# Side-chain substitutions in a nanobody against a LytTR-type domain

The target was an HTH LytTR-type domain-containing protein from Bacillota. The site comprised several β-strands and neighbouring loops, and the binder was a 122-residue nanobody. All structures and binding outcomes here are predictions, with no experimental measurements behind them.

Target sequence: MKIHLDIDESYEETEITIKCKKLDEQILELQKYLKRNTSTIAVFKDQTEYYLDLHEVLFFETDLKEVIAHTRNDAYHTDYRLYELEDILPISYLRISKSAIVNTDKIFALTRSMSTCLIEFQDTIKHVYASRQYYKPLKLKLEERRTSYYE

Starting nanobody: QVQLVESGGGLVQAGGSLRLSCAASGRTFSEYNMGWFRQAPGKERDIVAAIYAVTGRIYYADSVKGRFTISRDNAKNTVYLQMNSLKPEDTAVYYCNALRVSPSTGKMYESWGQGTQVTVSS

Predicted complex (target, then binder):
Amino acid sequence: MKIHLDIDESYEETEITIKCKKLDEQILELQKYLKRNTSTIAVFKDQTEYYLDLHEVLFFETDLKEVIAHTRNDAYHTDYRLYELEDILPISYLRISKSAIVNTDKIFALTRSMSTCLIEFQDTIKHVYASRQYYKPLKLKLEERRTSYYE
Amino acid sequence: QVQLVESGGGLVQAGGSLRLSCAASGRTFSEYNMGWFRQAPGKERDIVAAIYAVTGRIYYADSVKGRFTISRDNAKNTVYLQMNSLKPEDTAVYYCNALRVSPSTGKMYESWGQGTQVTVSS
Repeated sequence: MKIHLDIDESYEETEITIKCKKLDEQILELQKYLKRNTSTIAVFKDQTEYYLDLHEVLFFETDLKEVIAHTRNDAYHTDYRLYELEDILPISYLRISKSAIVNTDKIFALTRSMSTCLIEFQDTIKHVYASRQYYKPLKLKLEERRTSYYE
Repeated sequence: QVQLVESGGGLVQAGGSLRLSCAASGRTFSEYNMGWFRQAPGKERDIVAAIYAVTGRIYYADSVKGRFTISRDNAKNTVYLQMNSLKPEDTAVYYCNALRVSPSTGKMYESWGQGTQVTVSS
């Protein structure tokens, strides 16, 4: 399989083109993997199941035995555990502690202290803390986002 | 962890002013992010203004920028919303919200007030 990268500042969106002789199961699986970054997730509030847009979720956190998805104005329960979420969530999501996964596209501010990093989001008072061991991956991810409009 | 009581709502004519107060009782008020939210009939509750405990950052919704001012007095455990140049579309129940996360445990503590009605007549 040949892989070509064409990097130019004039491109507004990243584009993937697959050249193949036929649409086989290998290509279908690759297409499914590439598309999962726009998926919804099943969540619950009271007695209602919702299919939440993953672009609207700020973070997942665990409270005792439950995992909770937080949007700007609401909170929903999930049946997933954090480690399962790491395998299915879009690439913008990153584990930031033993109790939380954050959507790095939603991070507005980072405030570092000696032992933790405070993460704040826009348009809400909700926030989370990243633990020290997760700080380096978080910084690298945010550095990629900060420079993305020059790609 | 904290209990919140709003006051200062009422009926006011368009162009008028009101000052809302949110008195907090309980521990660690200075560690809470504080926000004012509002909910008009048939609409979702939306953020109006917030003041962030750690950074001191202040946020305003676009619809209230330049007209509303949030402030906090940690000595009195109170957050305020000064609302000037009021419009009929500002009519809503206004809620105070407090949220803190423990840096060491990640545990979230959230409280809401009961709300105070603001009605702006034309």

Numbering is sequential along each chain and follows no antibody scheme. Initially, the binder gathered around the target's Asp123–His127 loop, with CDR2 extending to the target's strand residues Leu118 and Glu120, and CDR3 to its Tyr129 and Phe59. Each variant was built on, and compared with, the best design so far, called the reference. Substituted residues are always the binder's.

## Asparagine in place of Arg57, serine in place of Val101

Predicted binding after these substitutions was far weaker. Arg57 in CDR2 had formed a salt bridge with the target's Glu120 and rested against Phe108, while Val101 in CDR3 lay on His127 and Tyr129. The variant had no reliable placement. Losing either the charge or the nonpolar surface could have been responsible.

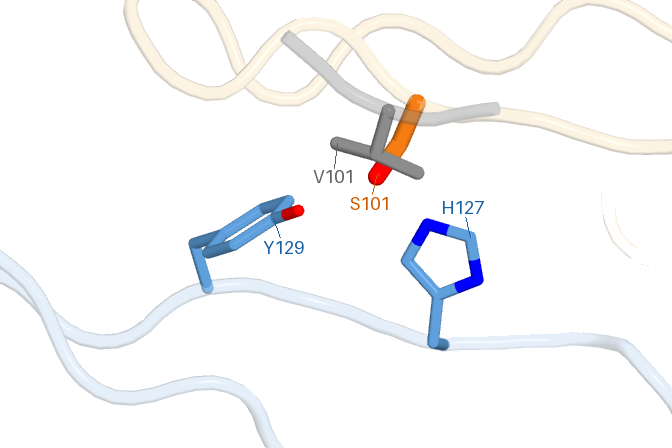
Serine (orange) in place of Val101 (gray), with target residues His127 and Tyr129 (blue). These views use one predicted model apiece and draw its polar contacts as dashes; some don't hold up in repeat predictions, and the text doesn't count them.

## Lysine in place of Arg57, isoleucine in place of Tyr59

Computationally, this variant bound much less favorably than the reference and found no dependable pose. Lysine kept the charge that had paired with the target's Glu120, but lacked arginine's broad guanidinium group. Isoleucine could not reproduce the hydrogen bond from Tyr59 in CDR2 to the target's Asp123. The two effects could not be separated.

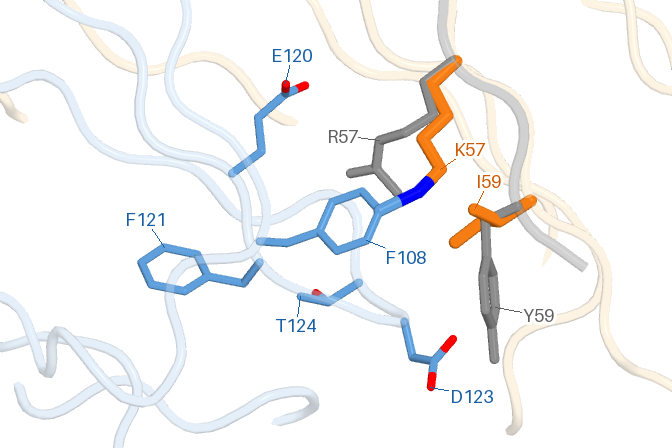
Lysine in place of Arg57 and isoleucine in place of Tyr59, with the target's Phe108, Glu120 and Asp123.

## Asparagine in place of Thr55

This substitution rendered the binder far less potent in the prediction. Thr55 in CDR2 had leaned on the target's Thr111, and with asparagine the complex could not be placed confidently. A small, β-branched side chain may suit this spot better than a polar amide, although that modest contact hardly explained so large a loss.

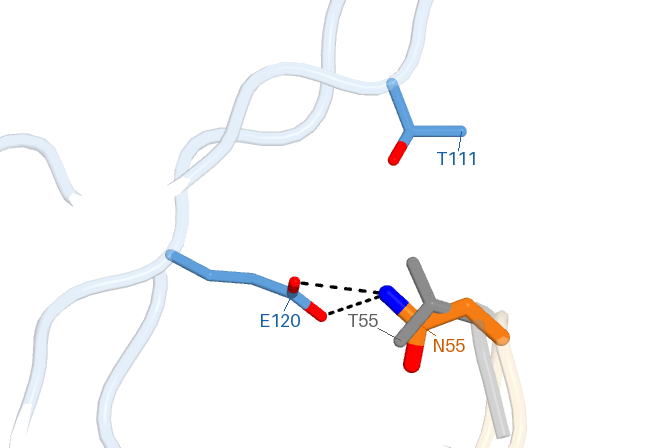
Asparagine in place of Thr55, with the target's Thr111 and Glu120.

## Leucine in place of Gly35, serine in place of Asn97

Modelled binding after this pair was much weaker, and no convincing pose emerged. Gly35 in CDR1 had grazed the target's Ile125, and Asn97 in CDR3 had sat against it. Leucine may have crowded that residue, or the shorter serine may have left it less well covered.

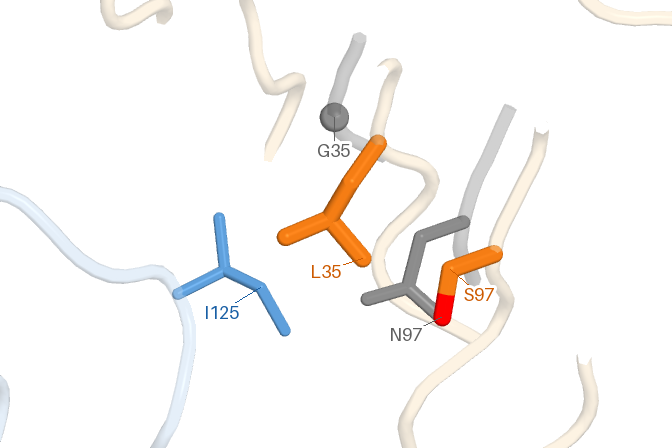
Leucine in place of Gly35 and serine in place of Asn97, with the target's Ile125.

## Tryptophan in place of both Met34 and Asn97

The double-tryptophan variant was computed to bind far less favorably than the reference. Met34 in CDR1 had been at the fringe of the target's Ile125, with Asn97 directly against it. The variant's pose was uncertain, but there was plausibly too little room for the added indole rings.

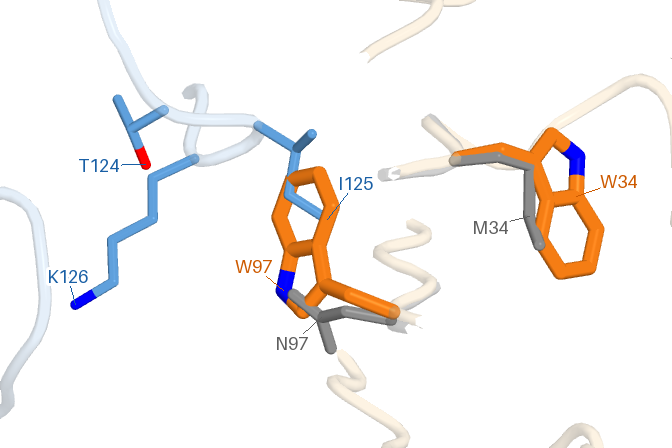
Tryptophans in place of Met34 and Asn97, overlaid on the earlier pose, with the target's Thr124, Ile125 and Lys126.

## Tyrosine in place of Asn33, proline in place of Leu99

These substitutions left the binder much less potent by prediction, without a trustworthy pose. Asn33 in CDR1 had hydrogen-bonded to the target's His127 and Ile125 backbone, an arrangement a long aromatic side chain would struggle to copy. Leu99 in CDR3 had covered the target's Ile125 and Lys126, and proline may also have distorted the binder's backbone there.

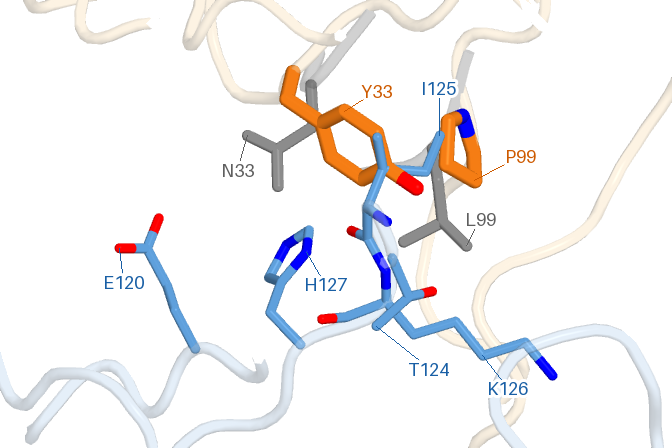
Tyrosine in place of Asn33 and proline in place of Leu99, overlaid on the earlier pose, with the target's Ile125, Lys126 and His127.

## Glutamine in place of Met108

Predicted binding with glutamine was stronger, and this variant became the reference. Met108 in CDR3 had pressed against the target's Phe59, Glu61 and His70, whereas glutamine only brushed these and His127. The binder also lost Tyr52's packing on the target's Glu120 and Val101's backbone hydrogen bond to His127. An amide may suit this partly polar patch, but the contacts did not explain the gain.

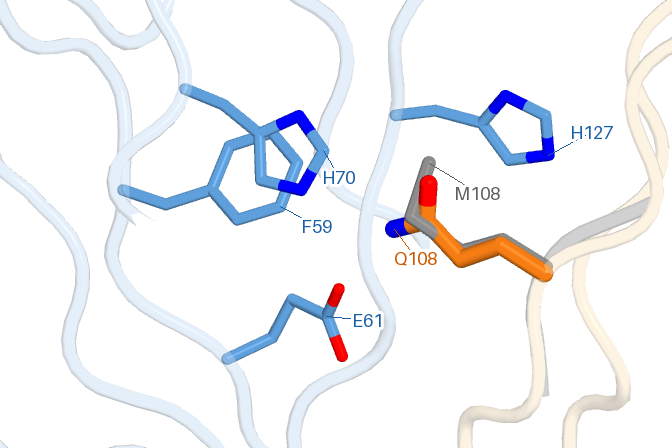
Glutamine in place of Met108, with the target's Phe59, Glu61, His70 and His127.

## Asparagine in place of Tyr59, lysine in place of Arg100

Computationally, this variant bound comparably to the reference, which was retained. Asparagine gave up tyrosine's hydrogen bond and packing with the target's Asp123, merely skimming it and Gln122. Lysine in CDR3 stayed as peripheral to the target's His127 as arginine had been. Tyrosine's hydrogen bond therefore appeared dispensable.

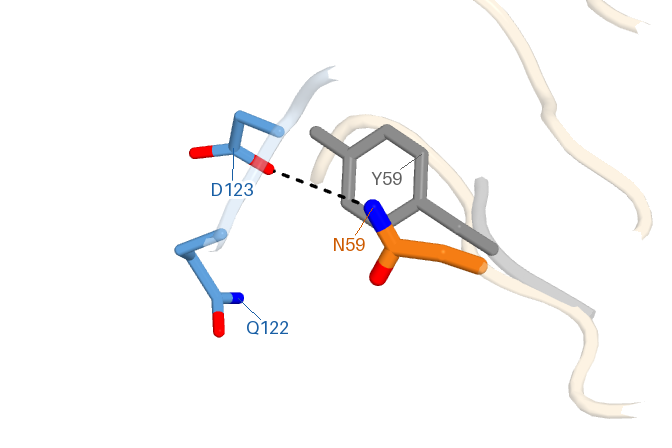
Asparagine in place of Tyr59, with the target's Gln122 and Asp123.

## Isoleucine in place of Met34, glutamate in place of Ser102

This pair made the binder more potent in the prediction, and both were carried forward. Position 34 remained marginal to the target's Ile125, as did position 102 in CDR3 to Tyr129. Elsewhere, the backbone of the binder's Thr105 gained a hydrogen bond to the target's Ser99. The benefit may have come indirectly, through loop positioning, and could not be assigned to either substitution.

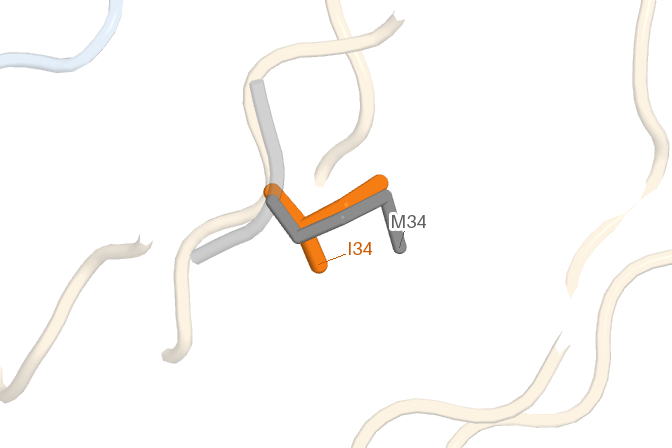
Isoleucine in place of Met34, with no target residue near enough to be drawn.

## Glutamine in place of Tyr59, isoleucine in place of Ala98

Binding after these substitutions was predicted to be far weaker, with no settled pose. Tyr59 had hydrogen-bonded to the target's Asp123, while Ala98 in CDR3 had scarcely reached Ile125. Since the Asn59 variant had managed without that hydrogen bond, the old contacts did not account for the result.

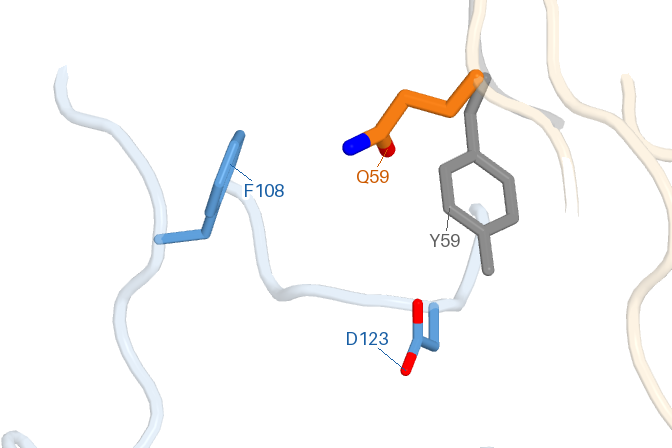
Glutamine in place of Tyr59, overlaid on the earlier pose, with the target's Phe108 and Asp123.

## Methionine in place of Leu99, serine in place of Pro103

The modelled variant bound less favorably than the reference and was set aside. Leu99 by now contacted the target's Ile125, Lys126 and His127; methionine kept Ile125 and Lys126 but lost His127. Serine in CDR3 still lay against the target's Tyr129, as proline had. The lost histidine contact or a more flexible loop could explain the decline.

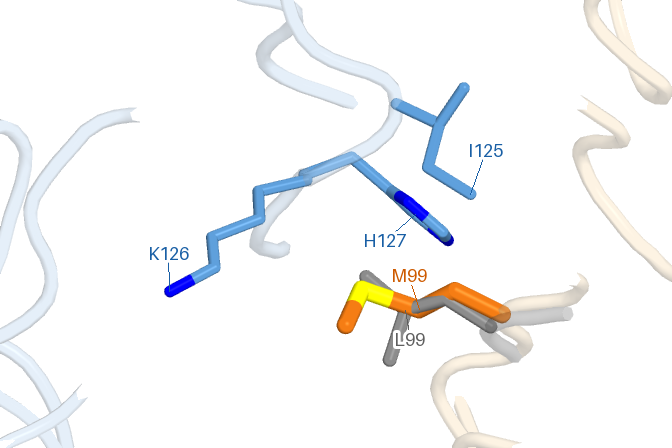
Methionine in place of Leu99, with the target's Ile125, Lys126 and His127.

## Phenylalanine in place of Tyr59, valine in place of Leu99

These substitutions rendered the binder more potent computationally, giving a new reference. Phenylalanine, lacking the hydroxyl, made only glancing contact with the target's Asp123. Valine let go of the target's Lys126 but held Ile125 and His127. Meanwhile, the binder's Tyr52 settled against Ile125, and its Gln108 hydrogen-bonded to the His127 backbone. The pair may have allowed closer seating on the target loop.

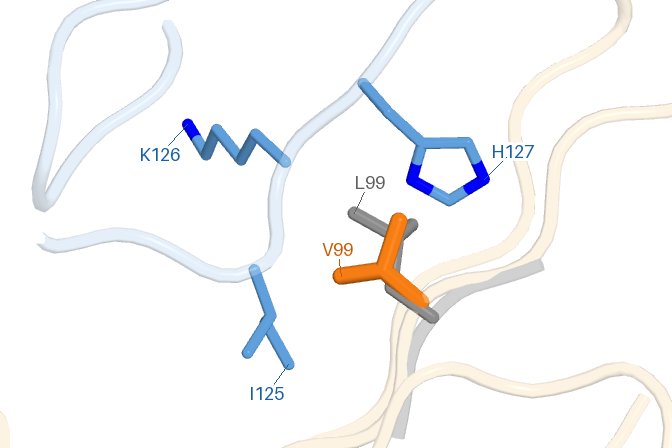
Valine in place of Leu99, with the target's Ile125, Lys126 and His127.

## Valine in place of Thr55, isoleucine in place of Ala98

Predicted binding after this pair was stronger, and both were kept. Thr55 had by then only loose contact with the target's Thr111, Leu118 and Glu120. Valine, similar in shape but nonpolar, packed against Thr111 and Glu120. Ile98 remained marginal to the target's Ile125, and the binder's framework Arg45 gained a backbone hydrogen bond to the target's Arg72. Valine's fit was a plausible, though unisolated, cause. Ile98 was evidently acceptable here, unlike in the earlier variant with Gln59.

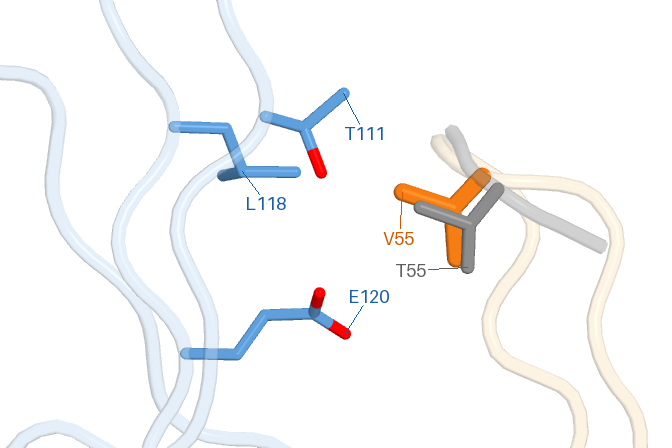
Valine in place of Thr55, with the target's Thr111, Leu118 and Glu120.

## Serine in place of Asn33, glutamate in place of Arg57

Computationally, this variant bound far less favorably than the reference. Serine still touched the target's Ile125 but lost asparagine's hydrogen bonds to that residue's backbone and to His127. Glutamate broke the salt bridge with the target's Glu120 and made no lasting contact, as expected of like charges. Either loss could have been costly.

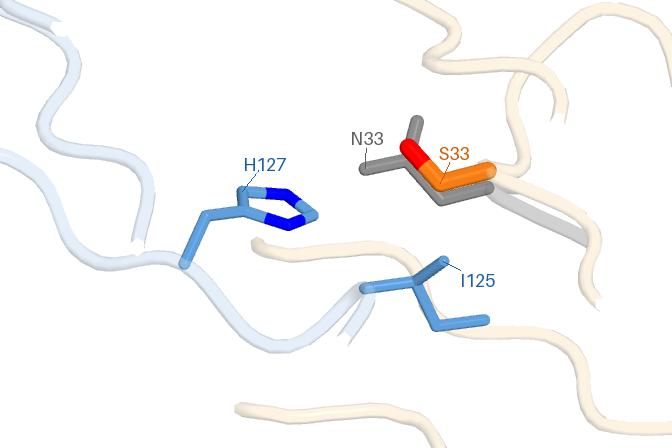
Serine in place of Asn33, with the target's Ile125 and His127.

## Tyrosine in place of Gln108

Tyrosine left the binder neither more nor less potent in the prediction, so glutamine stayed. Both side chains lay against the target's Phe59 and Glu61. Tyrosine added contact with His70 but lost the hydrogen bond to the His127 backbone, apparently an even trade.

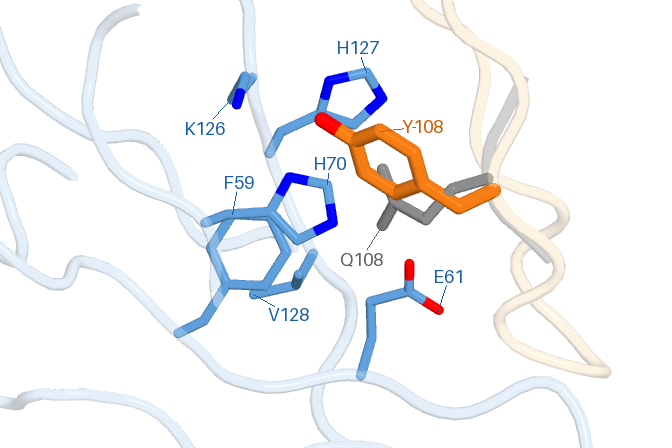
Tyrosine in place of Gln108, with the target's Phe59, Glu61, His70 and His127.

## What the predictions favor against this target

The best design carried Ile34, Val55, Phe59, Ile98, Val99, Glu102 and Gln108. It was predicted to bind far better than the start, with a confidently modelled interface.

Final nanobody: QVQLVESGGGLVQAGGSLRLSCAASGRTFSEYNIGWFRQAPGKERDIVAAIYAVVGRIFYADSVKGRFTISRDNAKNTVYLQMNSLKPEDTAVYYCNIVRVEPSTGKQYESWGQGTQVTVSS

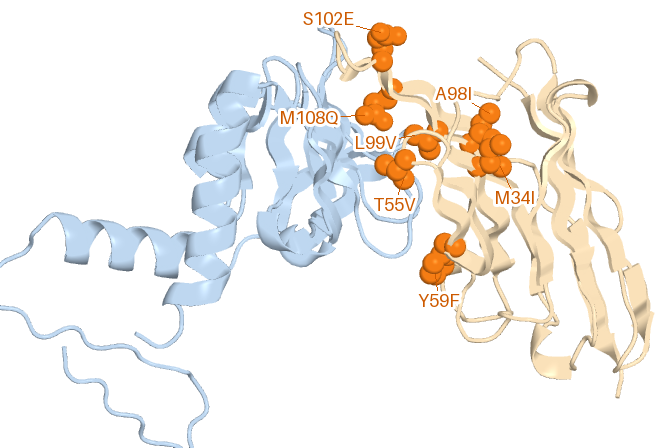
The final complex, with the target pale blue, the binder pale orange and the substituted side chains as orange spheres.

The predictions favored a close fit around the target's Ile125 and His127, with the binder's Asn33 supplying hydrogen bonds and its Tyr52, Asn97 and Val99 supplying packing. The binder's Val101 and Pro103 covered the target's Tyr129, while Val54 and Val55 offered compact nonpolar surfaces to Leu118 and Thr111. Charges were complementary: the binder's Arg57 met the target's Glu120, and its framework Glu44 and Asp46 met Arg72. Binder position 108 did best with glutamine or tyrosine, and position 59 needed no hydrogen bond.

The clearest substitution to avoid was asparagine at binder position 55. Variants that replaced Asn33, Arg57 or Asn97, or put leucine at 35 or tryptophan at 34, also fared much worse in the predictions, although each of these changes was tested only alongside another.